Q: The target is a PqqD family protein from Eubacteriales, or possibly one domain of it: MSDRNKKSGNYLDRIPVRAEHILWTVEESGLVTLDVENRGIFHRFAQRFFHKPKISHIHLDPMGSFVWCLIDGSRDILNLSASVKERFGEEASPLYERLSKYFQVLHSYGFISFR

The starting binder is a nanobody, numbered sequentially along its chain: QVQLVESGGGLAQAGGSLRLSCAASGRTLSNYGVAWFRQPPGKEREFVAAGLLSAGTTYYADSVKGRFTISRDNAKNTVYLQMNSLKPEDTAVYYCAANWLLFVDGEEAYDYWGQGTQVTVSS

Where do they meet?

A: The target offers a strand from His57 to Leu60, then Asp61, a helix beginning at Pro62, and a helical face running from Glu97 to Tyr109. The binder's CDR3 lies across these, with CDR2 alongside. Nothing here has been made or tested; structures and binding effects alike are predictions. Each round is compared with the reference, the best design so far.

Q: Is G106I a help, a hindrance, or neither?

A: A large predicted help, and it becomes the reference. The binder's Gly106 only grazes the target's Tyr109, whereas isoleucine rests against both Tyr109 and Ile58, probably covering exposed hydrophobic surface. The binder's Glu108 also gains a hydrogen bond to that tyrosine.

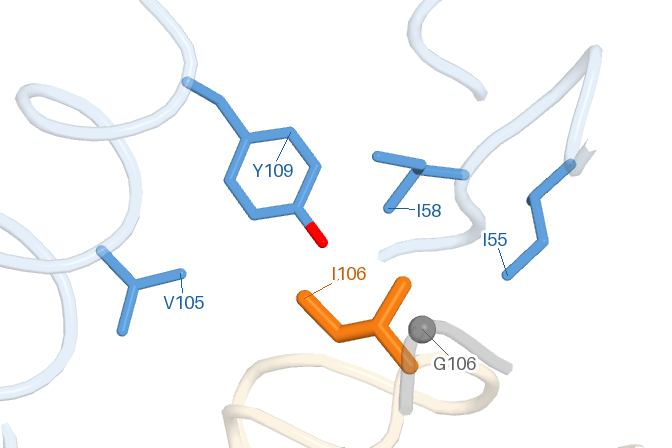
G106I near the target's Ile58 and Tyr109, with the old side chain gray, the new one orange and target residues blue. In every panel, a dashed line is a polar contact in that particular model; some don't hold up in repeat predictions, and the text doesn't count them.

Q: How do you rate L53D+I106H+E108M?

A: Harmful, most likely. The binder's more polar His106 loses the target's Ile58, and Met108 cannot hydrogen-bond to the target's Tyr109. Either could matter; binder position 53 stays peripheral.

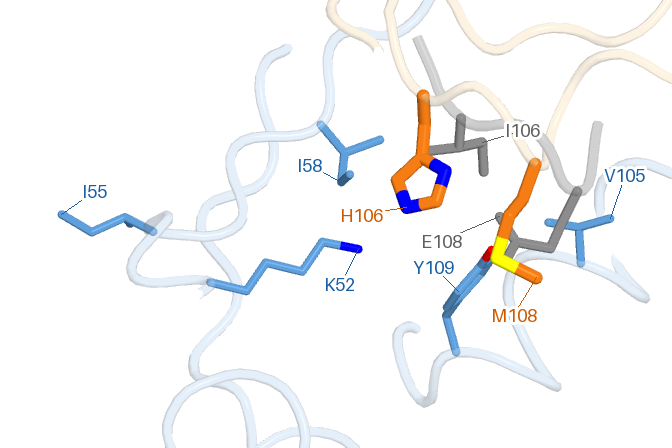
I106H and E108M near the target's Ile58 and Tyr109.

Q: Is F103G+I106L+D111E likely to make the binder stickier?

A: No, it is predicted to be far less sticky. The binder's Phe103 fills a hydrophobic pocket of target residues Ile58, Leu60, Tyr102, Val105 and Leu106. Glycine empties it, probably the main cost, since Leu106 in the binder keeps isoleucine's partners. The salt bridge from binder position 111 to the target's Lys101 also goes, and the binder shifts.

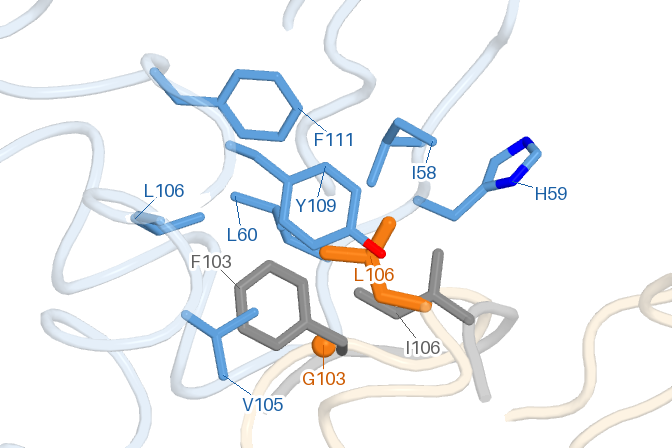
F103G and I106L near the target's Ile58, Leu60 and Val105.

Q: What's the verdict on T57L+L101R+V104M?

A: Unfavorable, with weaker binding expected. The binder's Leu57 and Met104 both add contacts, but its Arg101 lands beside the target's Lys101. Repulsion between the positive charges may outweigh those gains.

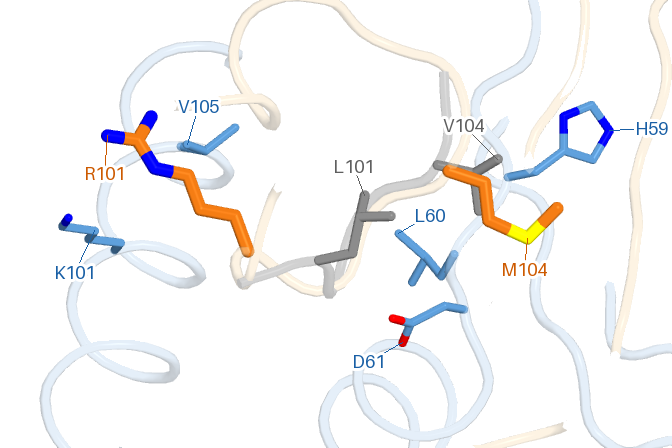
V104M and L101R near the target's His59 and Lys101.

Q: Is W100M+V104T+I106L worse than the reference?

A: Yes, far worse in the predictions. Unlike tryptophan, the binder's Met100 misses the target's Pro94 and Glu97, keeping only Arg98. Thr104 adds a hydrogen bond to the target's His59 backbone but leaves Asp61, while binder position 106 keeps its partners. Lost surface contact is a plausible cause.

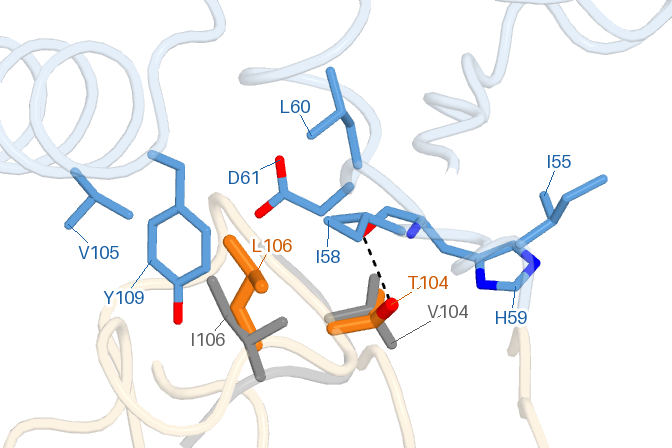
V104T and I106L near the target's His59, Asp61 and Tyr109.

Q: Does L101I+L102R+F103M make a weaker binder?

A: Yes, a much weaker one is predicted. The binder's Arg102 forms a salt bridge with the target's Asp61 but sits near its positive Arg98. Met103 replaces the pocket's rigid ring with a flexible chain and loses the target's Ile58; Ile101 makes no lasting contact. The blame cannot be divided.

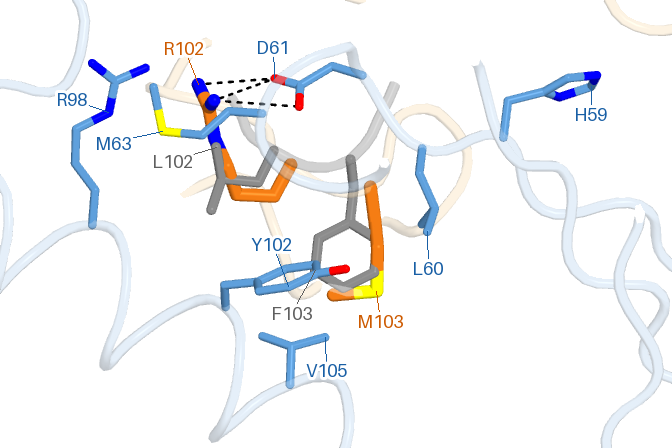
L102R and F103M near the target's Asp61, Arg98 and Tyr102.

Q: Does L101R+F103Y+D105N help or hinder?

A: It is predicted to hinder. The binder's Tyr103 hydrogen-bonds to the backbone of the target's Tyr102 but loses Ile58, and its hydroxyl may suit the greasy pocket poorly. Asn105 bonds to the backbone of the target's His57 and His59 but gives up the His59 side-chain bond. The binder's Arg101 only skims the surface.

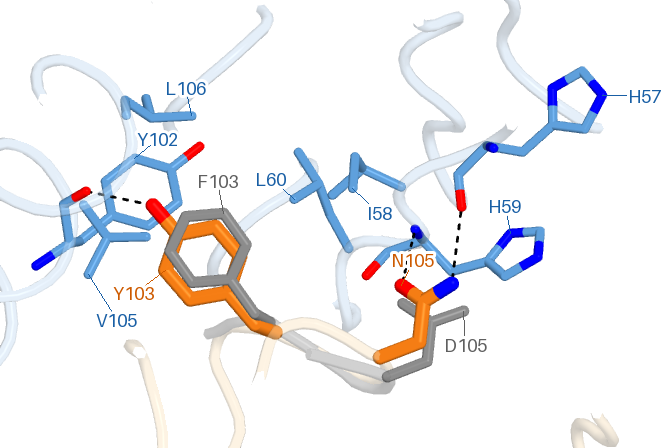
F103Y and D105N near the target's His57, His59 and Tyr102.

Q: How would you rate L52N+W100L+I106G?

A: Probably harmful. The binder's Leu100 keeps tryptophan's partners, while Asn52 loses the target's Asp61. Gly106 undoes the first round's gain at the target's Ile58 and Tyr109, making it the likeliest cause.

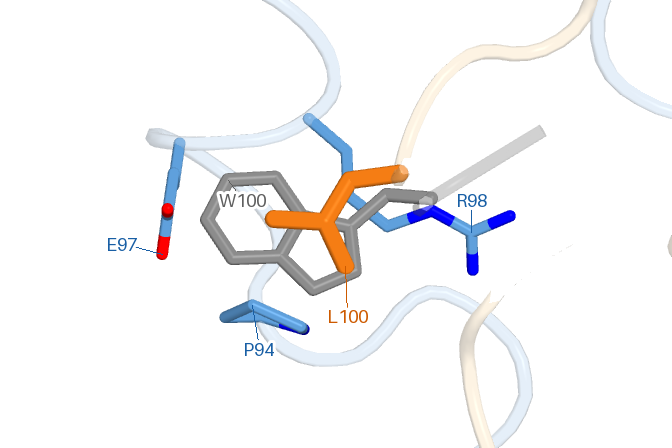
W100L near the target's Pro94, Glu97 and Arg98.

Q: Should V104H make it stickier?

A: No, far less sticky, by prediction. The binder's Val104 pairs backbone to backbone with the target's His59 and touches Asp61. With histidine, the binder cannot be placed reliably, so no contacts explain the loss.

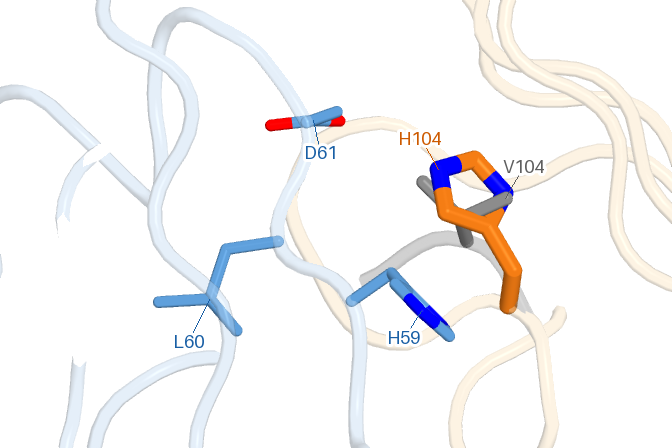
V104H near the target's His59, Leu60 and Asp61.

Q: And the verdict on S54Y+V104W+I106F?

A: Favorable: stronger predicted binding, and this is the new reference. The binder's Trp104 keeps the backbone pairing and spreads over the target's His59 through Pro62, so size alone is unlikely to be histidine's problem. Phe106 adds the target's Phe111 to Ile58 and Tyr109, and Tyr54 reaches the target's Glu91, which serine does not. The rings probably bury more surface, though none can be credited separately.

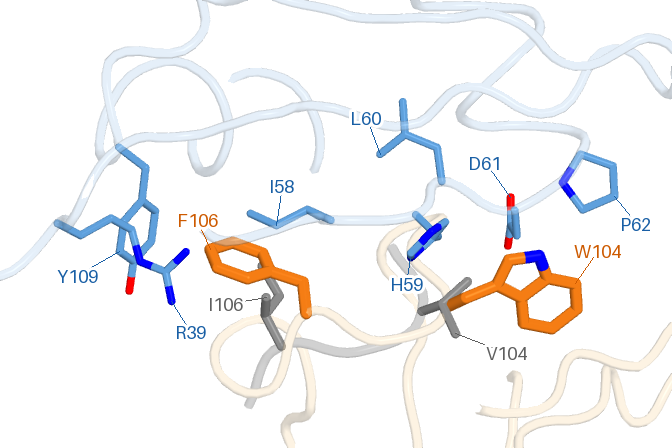
V104W and I106F near the target's His59, Pro62 and Tyr109.

Q: Does E108Q bind worse than that reference?

A: Yes, the prediction is worse. In the reference, the binder's Glu108 has traded its hydrogen bond to the target's Tyr109 for a salt bridge with Arg39. Glutamine still touches Tyr109 but loses the bridge, suggesting the charge matters here.

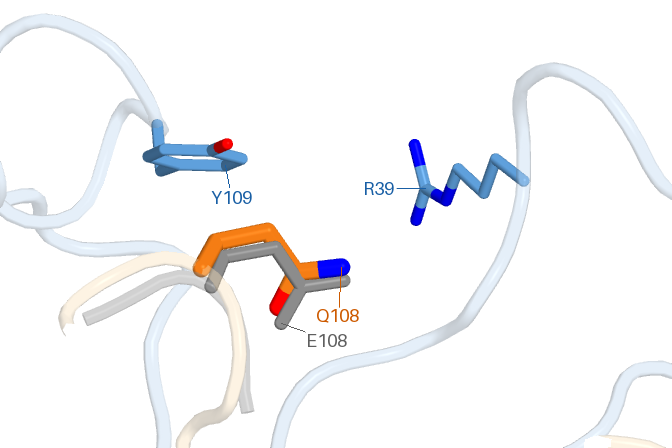
E108Q near the target's Arg39 and Tyr109.

Q: Does L52I+L101F+F103Y weaken the binder?

A: Yes, greatly, as modelled. In the reference, these binder positions touch the target's Pro62, Lys101 and the pocket, respectively. The variant has no trustworthy placement, so the cause is unclear, though both designs with tyrosine at binder position 103 fare poorly.

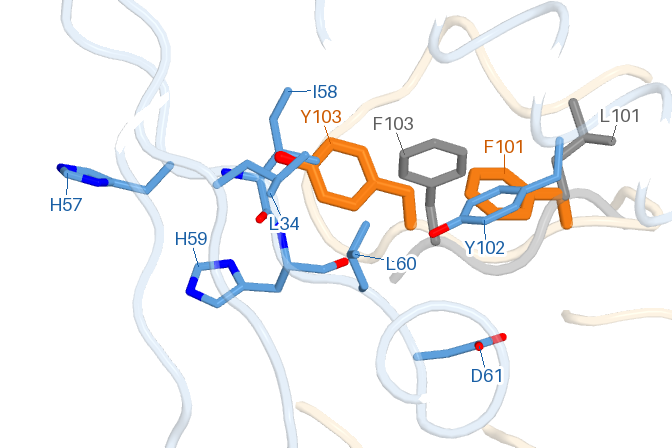
F103Y and L101F laid onto the reference's pose, near the target's Ile58, Leu60 and Tyr102.

Q: Is L52I+L102Y+F106R a help or a hindrance?

A: A large predicted hindrance. The binder's Tyr102 adds the target's Leu99, but Ile52 leaves the target's Pro62, and charged Arg106 loses its Tyr109 and Phe111. The binder's Tyr59 and the Trp104 backbone also lose their bonds to the target's His59, suggesting a loosened grip on the strand.

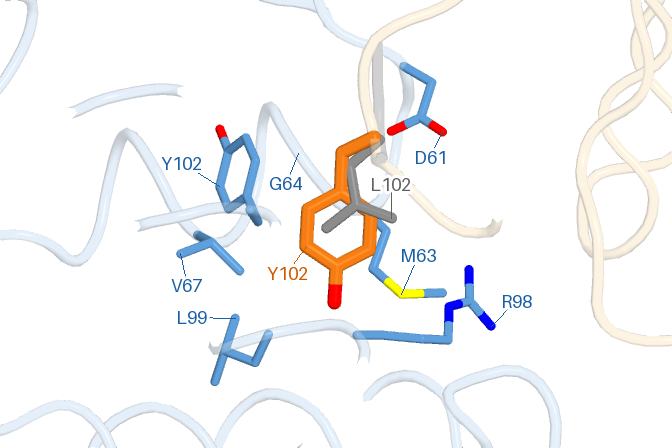
L102Y near the target's Met63, Leu99 and Tyr102.

Q: What rating does Y59T+W100E+F106Y get?

A: Very harmful, most likely. It replaces the binder rings that meet the target's His59, its Pro94 to Arg98 stretch, and its Ile58 and Tyr109. Glutamate might be repelled by the target's Glu97, but the modelled complex is too uncertain to tell.

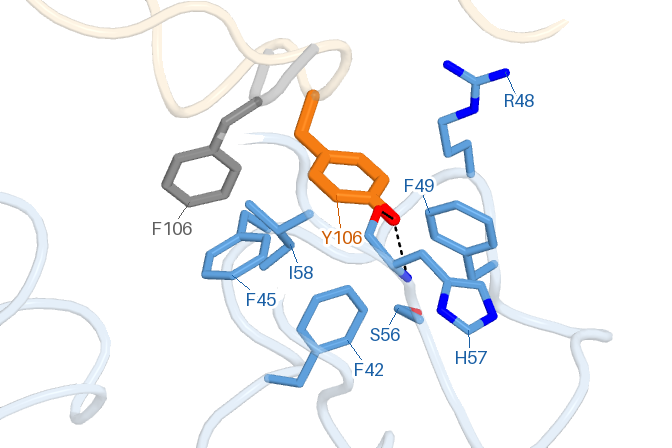
F106Y near the target's Phe45, Phe49 and Ile58.

Q: Is N99T+W100L+L102P likely to be stickier?

A: Yes, far stickier in the predictions, and it becomes the reference. The binder's Pro102 keeps leucine's backbone bond to the target's Asp61 and its contacts with Met63, Gly64 and Tyr102. Leu100 stays on the target's Pro94 and Glu97, and Thr99 makes no lasting contact. The binder's Tyr54 now also reaches the target's Asp61, Pro62 and Phe88. Proline may stiffen the loop in its bound shape, but no variant isolates that effect.

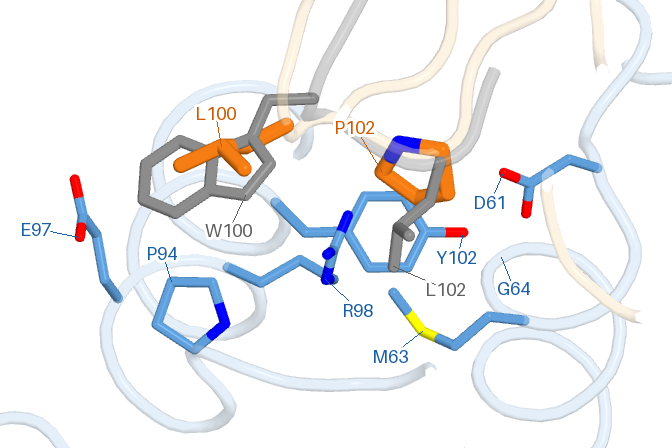
L102P and W100L near the target's Asp61, Pro94 and Tyr102.

Q: What's the verdict on N31S+A55S+F106G?

A: Unfavorable, with much weaker binding expected. The binder's Ser31 and Ser55 lose hydrogen bonds to the target's Ser93 and Glu91, respectively. Gly106 again uncovers the target's Ile58, and the binder shifts. These losses probably add up.

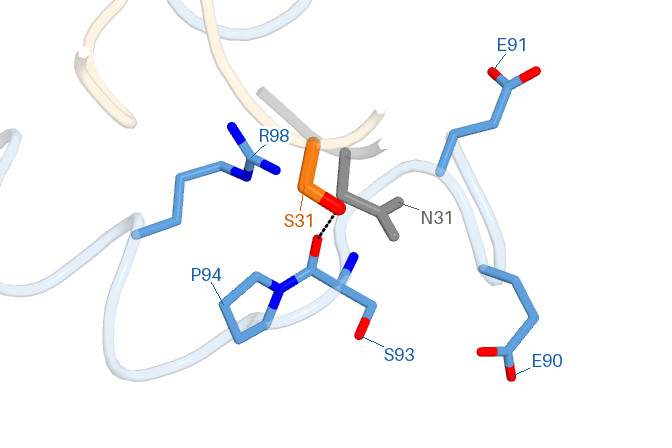
N31S near the target's Ser93 and Arg98.

Q: Is T57M+P102W+W104I worse than the reference?

A: No, it is predicted to be about equivalent, so the reference stays. The binder's Trp102 reaches further, to the target's Val67, Arg98 and Leu99, while Ile104 gives up the target's Leu31 and Pro62. Both keep their backbone bonds, and Met57 stays on the target's Pro62. Gains and losses may cancel.

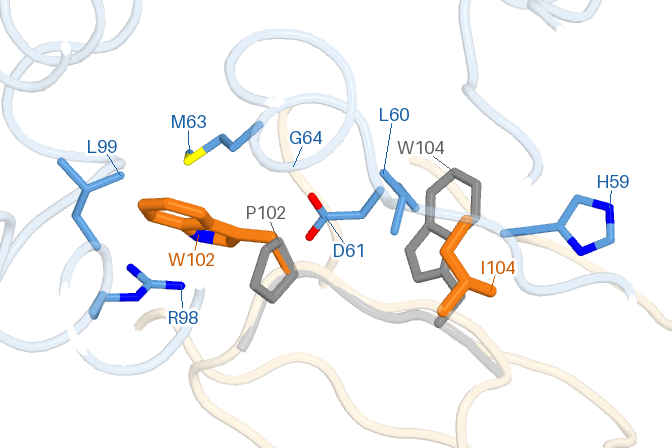
P102W and W104I near the target's His59, Asp61 and Leu99.

Q: Does L101D+P102F+D105L give a weaker binder?

A: Yes, far weaker by prediction. In the reference, the binder's Leu101 lies against the target's Lys101, Tyr102 and Val105, and its Asp105 hydrogen-bonds to the target's His59. Reversing the polarity of both could be costly, but no dependable structure emerges to confirm it.

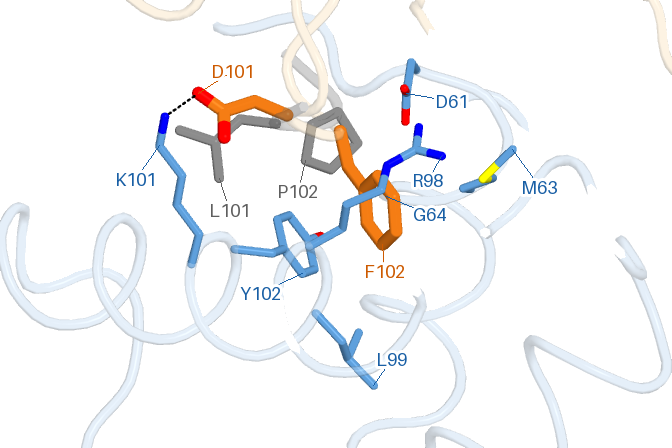
P102F and L101D near the target's Asp61, Lys101 and Tyr102.

Q: Does Y54S+P102L+W104S help or hinder?

A: It is predicted to hinder greatly. The binder's Ser54 only brushes a patch that tyrosine covers, and Ser104 retains just the target's His59. The binder's Leu102 keeps proline's partners, so losing the two rings is the likelier cause.

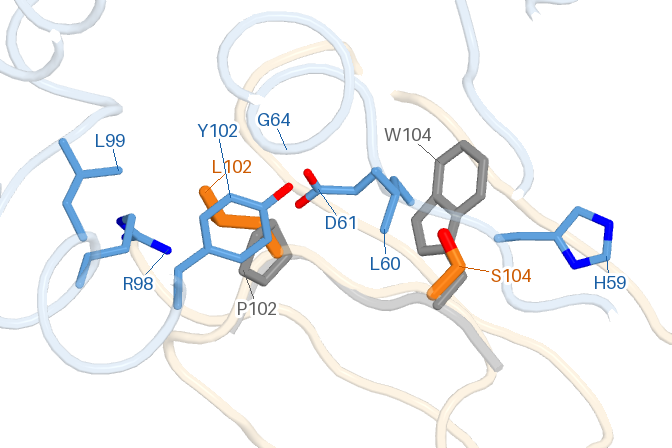
P102L and W104S near the target's His59, Asp61 and Tyr102.

Q: Which design is best overall?

A: The one carrying S54Y+N99T+W100L+L102P+V104W+G106F, confidently modelled and predicted to bind far better than the start: QVQLVESGGGLAQAGGSLRLSCAASGRTLSNYGVAWFRQPPGKEREFVAAGLLYAGTTYYADSVKGRFTISRDNAKNTVYLQMNSLKPEDTAVYYCAATLLPFWDFEEAYDYWGQGTQVTVSS

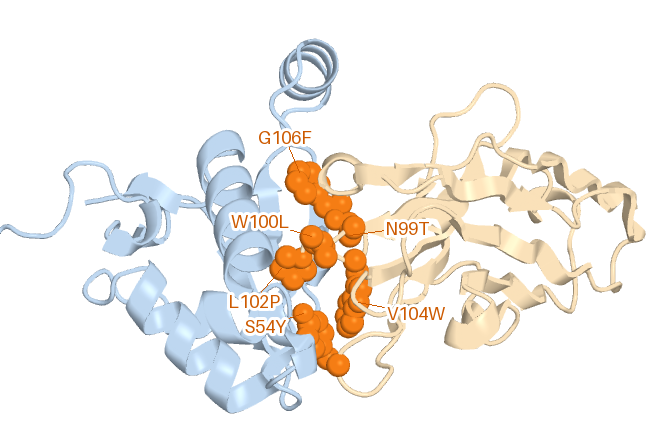
The final complex, with the target pale blue, the binder pale orange and side chains that differ from the start as orange spheres.

Q: What does this target want from a binder?

A: The predictions favor a largely hydrophobic CDR3, held by backbone bonds from binder positions 102 and 104 to the target's Asp61 and His59. At its center, the binder's Phe103 fills the pocket and Asp105 hydrogen-bonds to the target's His59. Binder position 106 favors isoleucine or phenylalanine over the target's Ile58 and Tyr109, and 104 favors a substantial nonpolar side chain such as tryptophan.

In combination, the binder also does well with leucines at 100 and 101, proline at 102 and CDR2's Tyr54 across the target's Pro62, Phe88 and Glu91. Its Asp111 pairs with the target's Lys101, and Glu108 is preferred to glutamine, although its salt bridge is absent from the final model.

The clearest things to avoid in the binder are histidine at 104 and glycine at 106. Evidence from combined changes also argues against replacing Phe103, small polar residues at 104, and arginine at 101, 102 or 106.